# Fitting a helical minibinder to a DUF3224 domain-containing protein

How does a helix hold on to a surface that is partly oily and partly polar? The site on this DUF3224 domain-containing protein is built from strands and loops, where hydrophobic side chains lie among polar ones and stretches of exposed backbone. Covering hydrophobic groups is generally favorable, but taking water away from polar groups has a cost, and a binder must balance the two.

The target sequence: MRSTAAPDVLPSPFALTMPTEGVIMTDTADRIHATGHIEVRSYEPAPYDEPSDGPTLVEIRVSETFSGDIQAEGSVRFLQSVRSDGSASFVGLERVTGSIGDRSGSFTLQDQGTLDGSTVSGIWFVIPRSGTGQLVGLRGEGGFTAQLGQNAEITLDYWFEE

The starting design, a minibinder of 94 residues: HTRKEQLLIYAEIVKNVIEQSENLNELLIYMAYPAHLIGVYARLNGLTELYEMQEKYMEGKKEAEAGGKDFEQMIEILLELRDVILKTADEVND

None of these binders has been made or tested, so every structure and every effect on binding is a prediction. Each step makes one mutation in the running best, which at first is the starting design.

## 1. N45H

Binder N45, on helix 2, hydrogen-bonds to the backbone of target S84. Can histidine, which also donates and accepts hydrogen bonds, take its place?

The variant is predicted to bind far worse, so N45 stays. The model cannot place this binder on the target reliably, which leaves no new contacts to interpret. A ring may suit this spot less well than a small amide, but that is a guess.

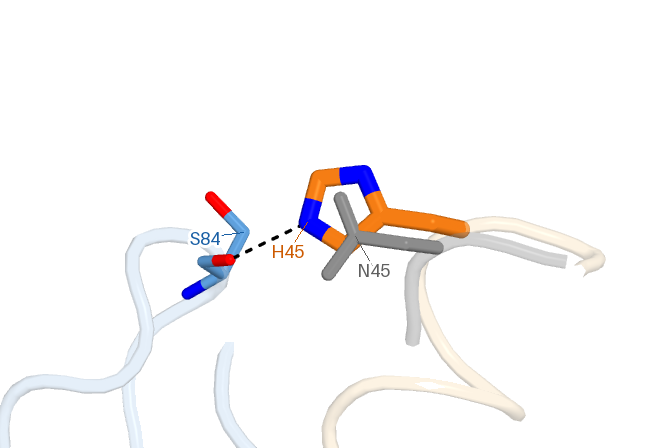
N45H beside target S84, with the old side chain in gray, the new one in orange and the target in blue. Only one of the repeated predictions is pictured each time, with dashes for its possible hydrogen bonds; the discussion ignores those that don't recur across predictions.

## 2. L44R

Next door, binder L44 rests against target S84. What happens when a long, positively charged arginine replaces it?

Predicted binding is about the same, and the running best keeps its leucine. R44 still touches S84 and hydrogen-bonds to the backbone of target P51, S52 and G54. Meanwhile binder R43 loses its packing against target E50 and its hydrogen bond to target T56, so the gains and losses may cancel.

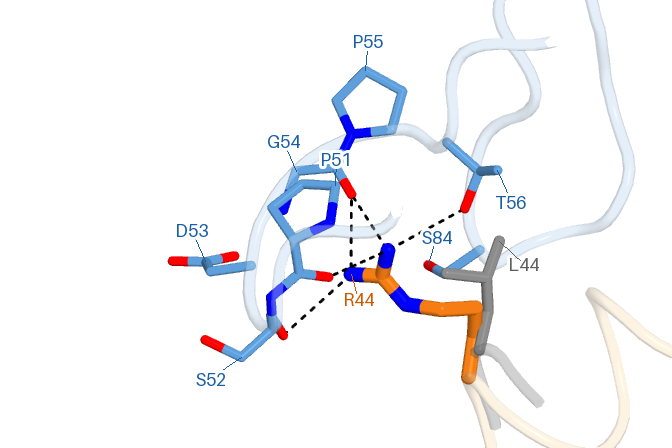
L44R with target residues P51 through T56 and S84.

## 3. A32I

Binder A32, on helix 2, sets its methyl group against target Y43. Would a larger hydrophobic side chain make more of that aromatic neighbor?

With isoleucine, the design is expected to be a weaker binder, and alanine is retained. I32 touches target V40 as well as Y43, binder H36 gains a hydrogen bond to target Y43, and binder L44 reaches target V82. However, binder I29 loses target V40, and binder Y33 loses both its hydrogen bond to target Q80 and its packing against target L148. The added bulk probably shifts how the helix sits.

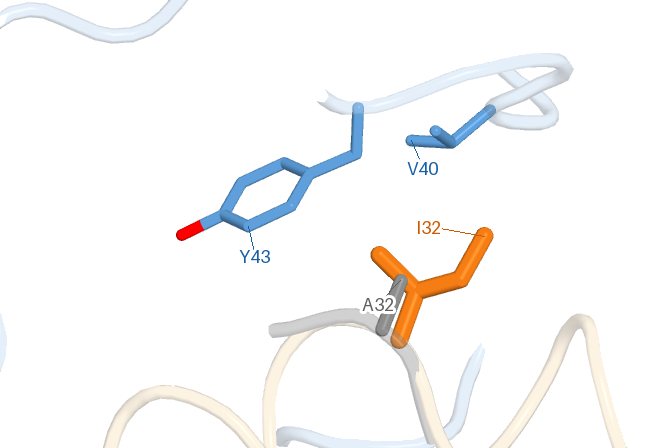
A32I with target V40 and Y43.

## 4. Q20E

On helix 1, binder Q20 only grazes target G149 and Q150. Does it matter if its neutral amide becomes a negatively charged carboxylate?

The prediction hardly moves, and Q20 remains. E20 makes no lasting contact with the target, so its charge can probably stay in water at little cost.

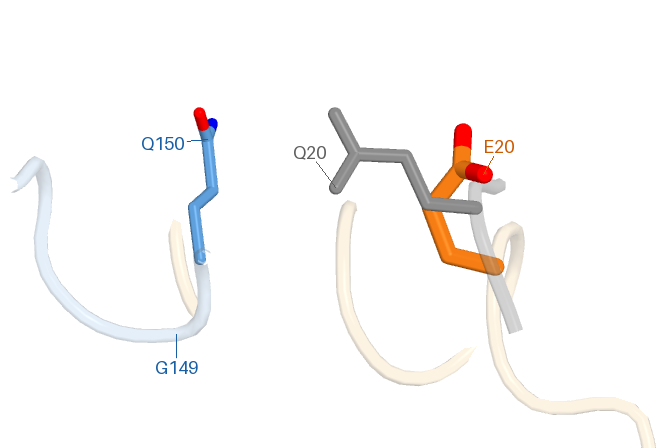
Q20E with target G149 and Q150.

## 5. Y41R

Binder Y41, on helix 2, lies against target S84, D85 and G86. With an aspartate so close, how does arginine fare?

This design is expected to be a much weaker binder, and the mutation is dropped. No dependable bound arrangement emerges, so there is no evidence for a salt bridge to D85. Perhaps this stretch of the target needs the broad ring of tyrosine more than an opposite charge.

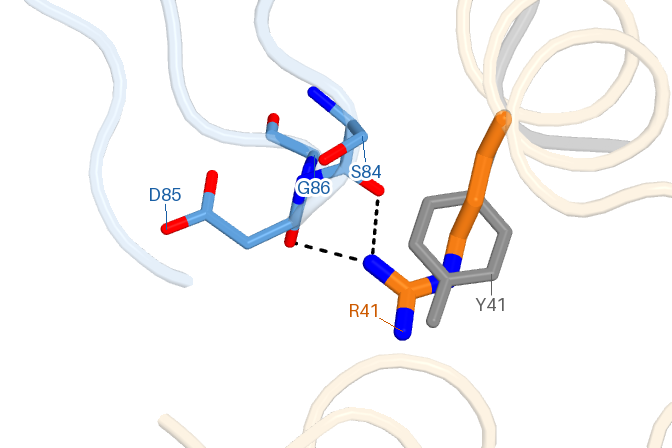
Y41R with target S84, D85 and G86.

## 6. L44T

Return to binder L44 and its contact with target S84. What does a smaller, more polar threonine do here?

It is predicted to bind about as well as leucine, leaving the running best unchanged. T44 keeps the S84 contact, although binder Q6 loses its hydrogen bond to the backbone of target G117. Since leucine, arginine and threonine fare alike, this position seems to ask little of its side chain.

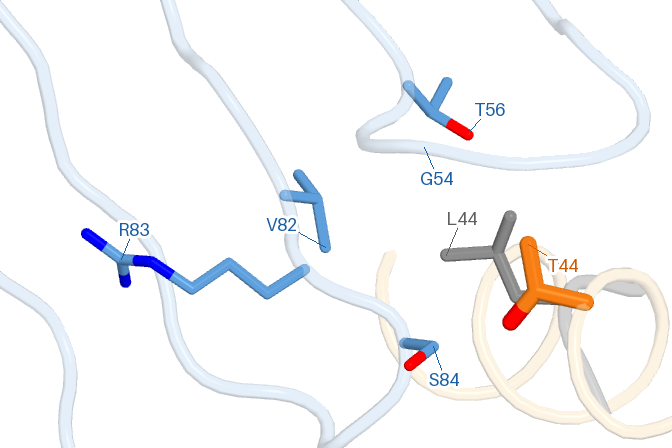
L44T with target G54, T56, V82, R83 and S84.

## 7. L37H

Binder L37, on helix 2, nestles against target L115 and L148. What follows from putting a polar histidine among these leucines?

The design is predicted to bind far better, and it becomes the running best. H37 keeps both leucine contacts and adds a hydrogen bond to target Q80. Binder Y33 gives up its own bond to Q80, while binder P34 gains contact with target G149.

The likely explanation is that this patch has mixed chemistry. Histidine offers a flat face to the leucines and a ring nitrogen to the glutamine, whose amide a leucine side chain cannot satisfy.

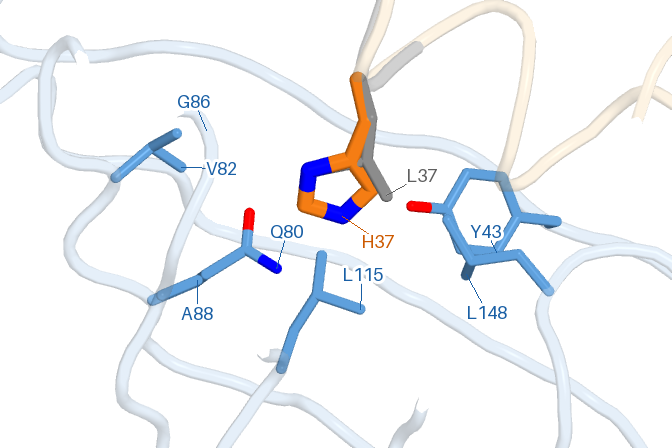
L37H with nearby target residues, including Q80, L115 and L148.

## 8. N45H

The running best now carries H37, and binder N45 still bonds to the backbone of target S84. How does histidine at position 45 behave in this setting?

Once again the variant is predicted to bind far worse, and asparagine stays. This time H45 is seen keeping the S84 hydrogen bond, and binder Y30 gains contact with target G149. These contacts do not explain the loss, a reminder that preserving a hydrogen bond does not make two residues equivalent.

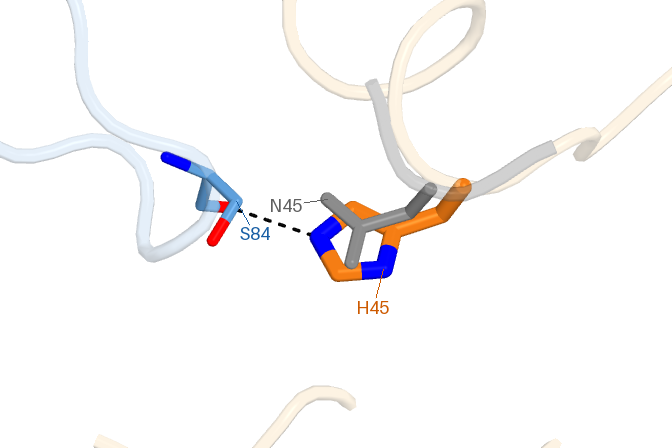
N45H with target S84.

## 9. G60A

Binder G60 sits on helix 3 and has no persistent contact with the target. Alanine generally favors a helix more than glycine does, so does the swap register in predicted binding?

There is no appreciable change, and G60 is kept. A60 also stays clear of the target, and any benefit to the fold does not show in this comparison.

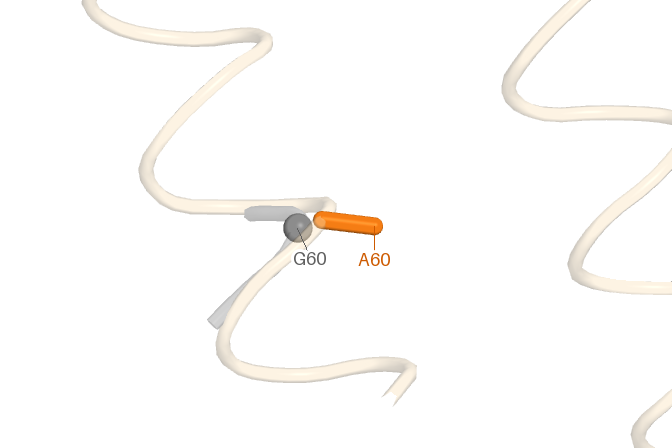
G60A, with no target residue near enough to be drawn.

## 10. I13K

Binder I13, on helix 1, presses against target S118 and L148. Can the long carbon chain of lysine do the same job?

A much weaker binder is expected, so isoleucine holds its place. K13 still touches both residues, but binder Q6 loses its bond to the backbone of target G117, and binder P34 loses contact with target L148 and G149. Accommodating a charge beside L148 plausibly disturbs the fit of both helices.

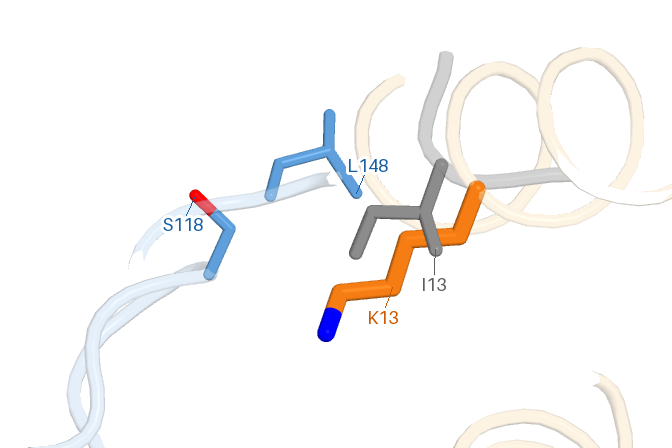
I13K with target S118 and L148.

## 11. Y41H

Consider binder Y41 again, spread across target S84, D85 and G86. Will a smaller aromatic ring serve there?

The histidine variant is predicted to bind far worse and is set aside. H41 forms a hydrogen bond to the backbone of S84 but loses the packing that tyrosine provides. That bond apparently cannot repay the lost coverage.

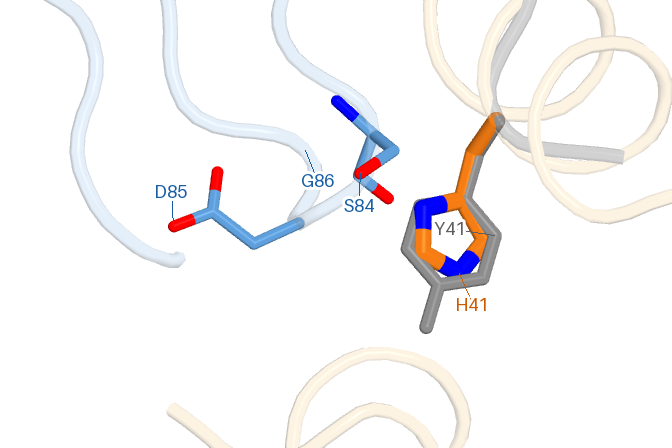
Y41H with target S84, D85 and G86.

## 12. Y30F

In the running best, binder Y30 on helix 2 just brushes target G149 and N151. What comes of removing its hydroxyl?

The two designs are expected to bind about equally well, and Y30 stays. F30 settles against G149, but neither that closer contact nor the hydroxyl appears to count for much.

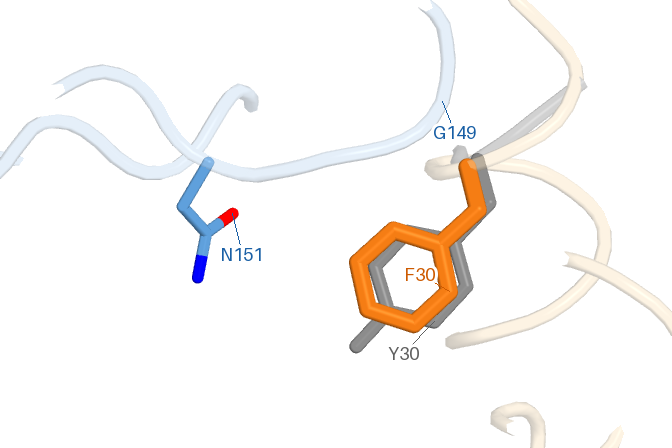
Y30F with target G149 and N151.

## 13. Y33Q

Binder Y33, on helix 2, contacts target V40, Y43 and L148. How does the design respond when this large ring gives way to a slimmer, flexible glutamine?

It is expected to be a stronger binder, so Y33Q joins L37H in the running best. Q33 lies against Y43 and L148, no longer reaches V40, and adds no hydrogen bond to the target.

The contacts alone do not account for the gain. One possibility is that, with binder H37 now bonding to target Q80, the tyrosine brings more bulk than is useful. Glutamine is tried only alongside H37, so its benefit may depend on that residue.

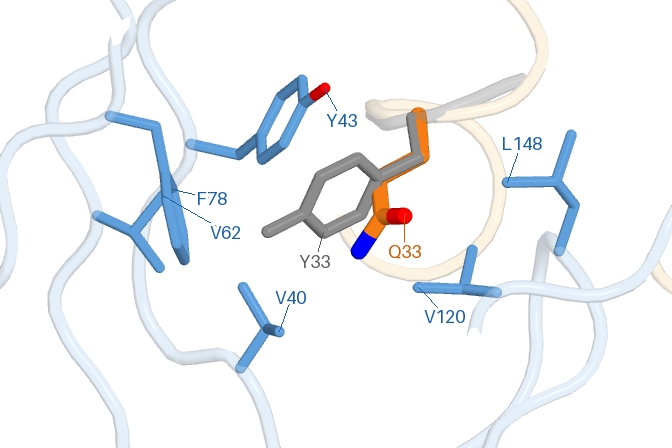
Y33Q with nearby target residues, including V40, Y43 and L148.

## 14. Y41E

Binder Y41 still covers target S84, D85 and G86. What does a negatively charged glutamate do in its place?

The variant is predicted to bind worse, and tyrosine is retained. E41 only skims those residues, and binder H37 loses contact with target L148. Repulsion from D85 may contribute, but arginine and histidine also lower predicted binding, so loss of the tyrosine's packing is the likelier common cause.

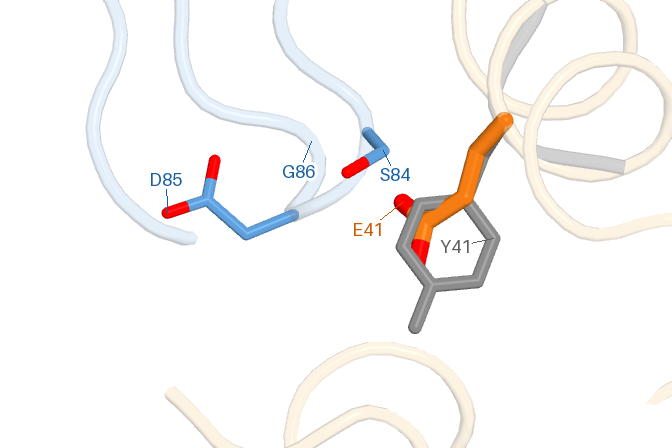
Y41E with target S84, D85 and G86.

## 15. P34N

Binder P34 touches target L148 and G149 from helix 2. Proline often strains a helix, so what happens when asparagine replaces it?

The prediction is for a weaker binder, and P34 remains. N34 keeps the L148 contact but loses G149. Proline's compact, nonpolar ring may fit this loop more closely, or its rigidity may shape the helix usefully.

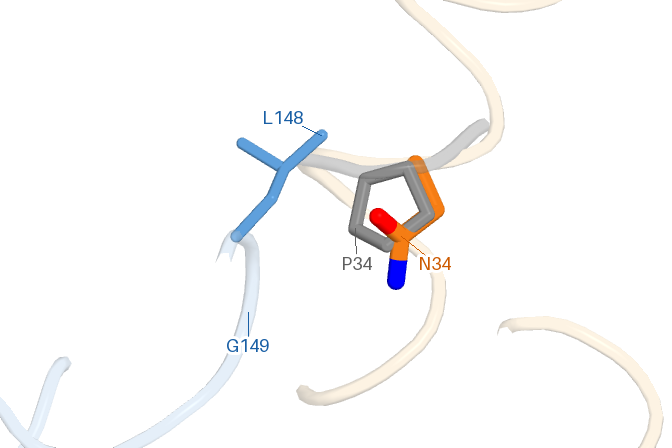
P34N with target L148 and G149.

## What this target wants from a binder

The best design overall carries L37H+Y33Q and is predicted to bind far better than the start, with a confidently modelled interface.

Its sequence: HTRKEQLLIYAEIVKNVIEQSENLNELLIYMAQPAHHIGVYARLNGLTELYEMQEKYMEGKKEAEAGGKDFEQMIEILLELRDVILKTADEVND

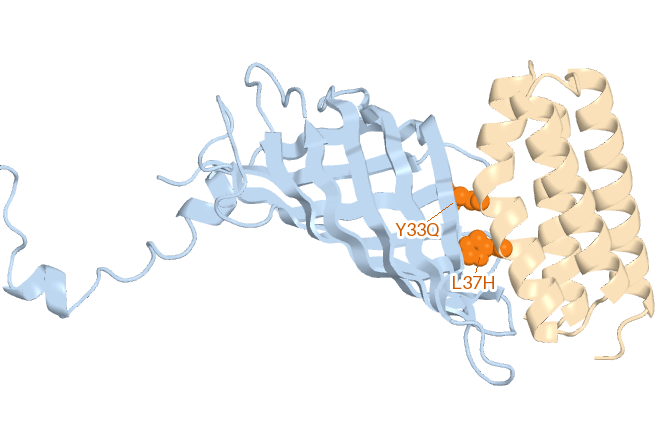
The whole final complex, with the target in pale blue, the binder in pale orange and the side chains changed by L37H+Y33Q as orange spheres.

The predictions favor an interface carried mainly by binder helix 2. At its center, they favor histidine at position 37, which lies against target L115 and L148 while joining binder H36 in hydrogen-bonding to target Q80. Nearby, the preferred binder residues are modest in size: alanine at 32, glutamine at 33 and proline at 34. Farther along, target S84 to G86 is best met by a broad tyrosine ring at 41 and a small asparagine amide at 45. On helix 1, a hydrophobic isoleucine is favored at 13, facing target L148.

Other modelled contacts are never probed by mutation, so their importance is less certain. They include those of binder H36, binder V40 against target T56 and V82, and the salt bridge from binder R43 to target E50. Binder positions 20, 30, 44 and 60 tolerate the substitutions tried.

The predictions argue against extra bulk at binder position 32, lysine at 13, asparagine at 34, histidine at 45, and trading the tyrosine at 41 for a charged side chain or a smaller ring. Overall, they favor adding a hydrogen bond where the surrounding packing survives.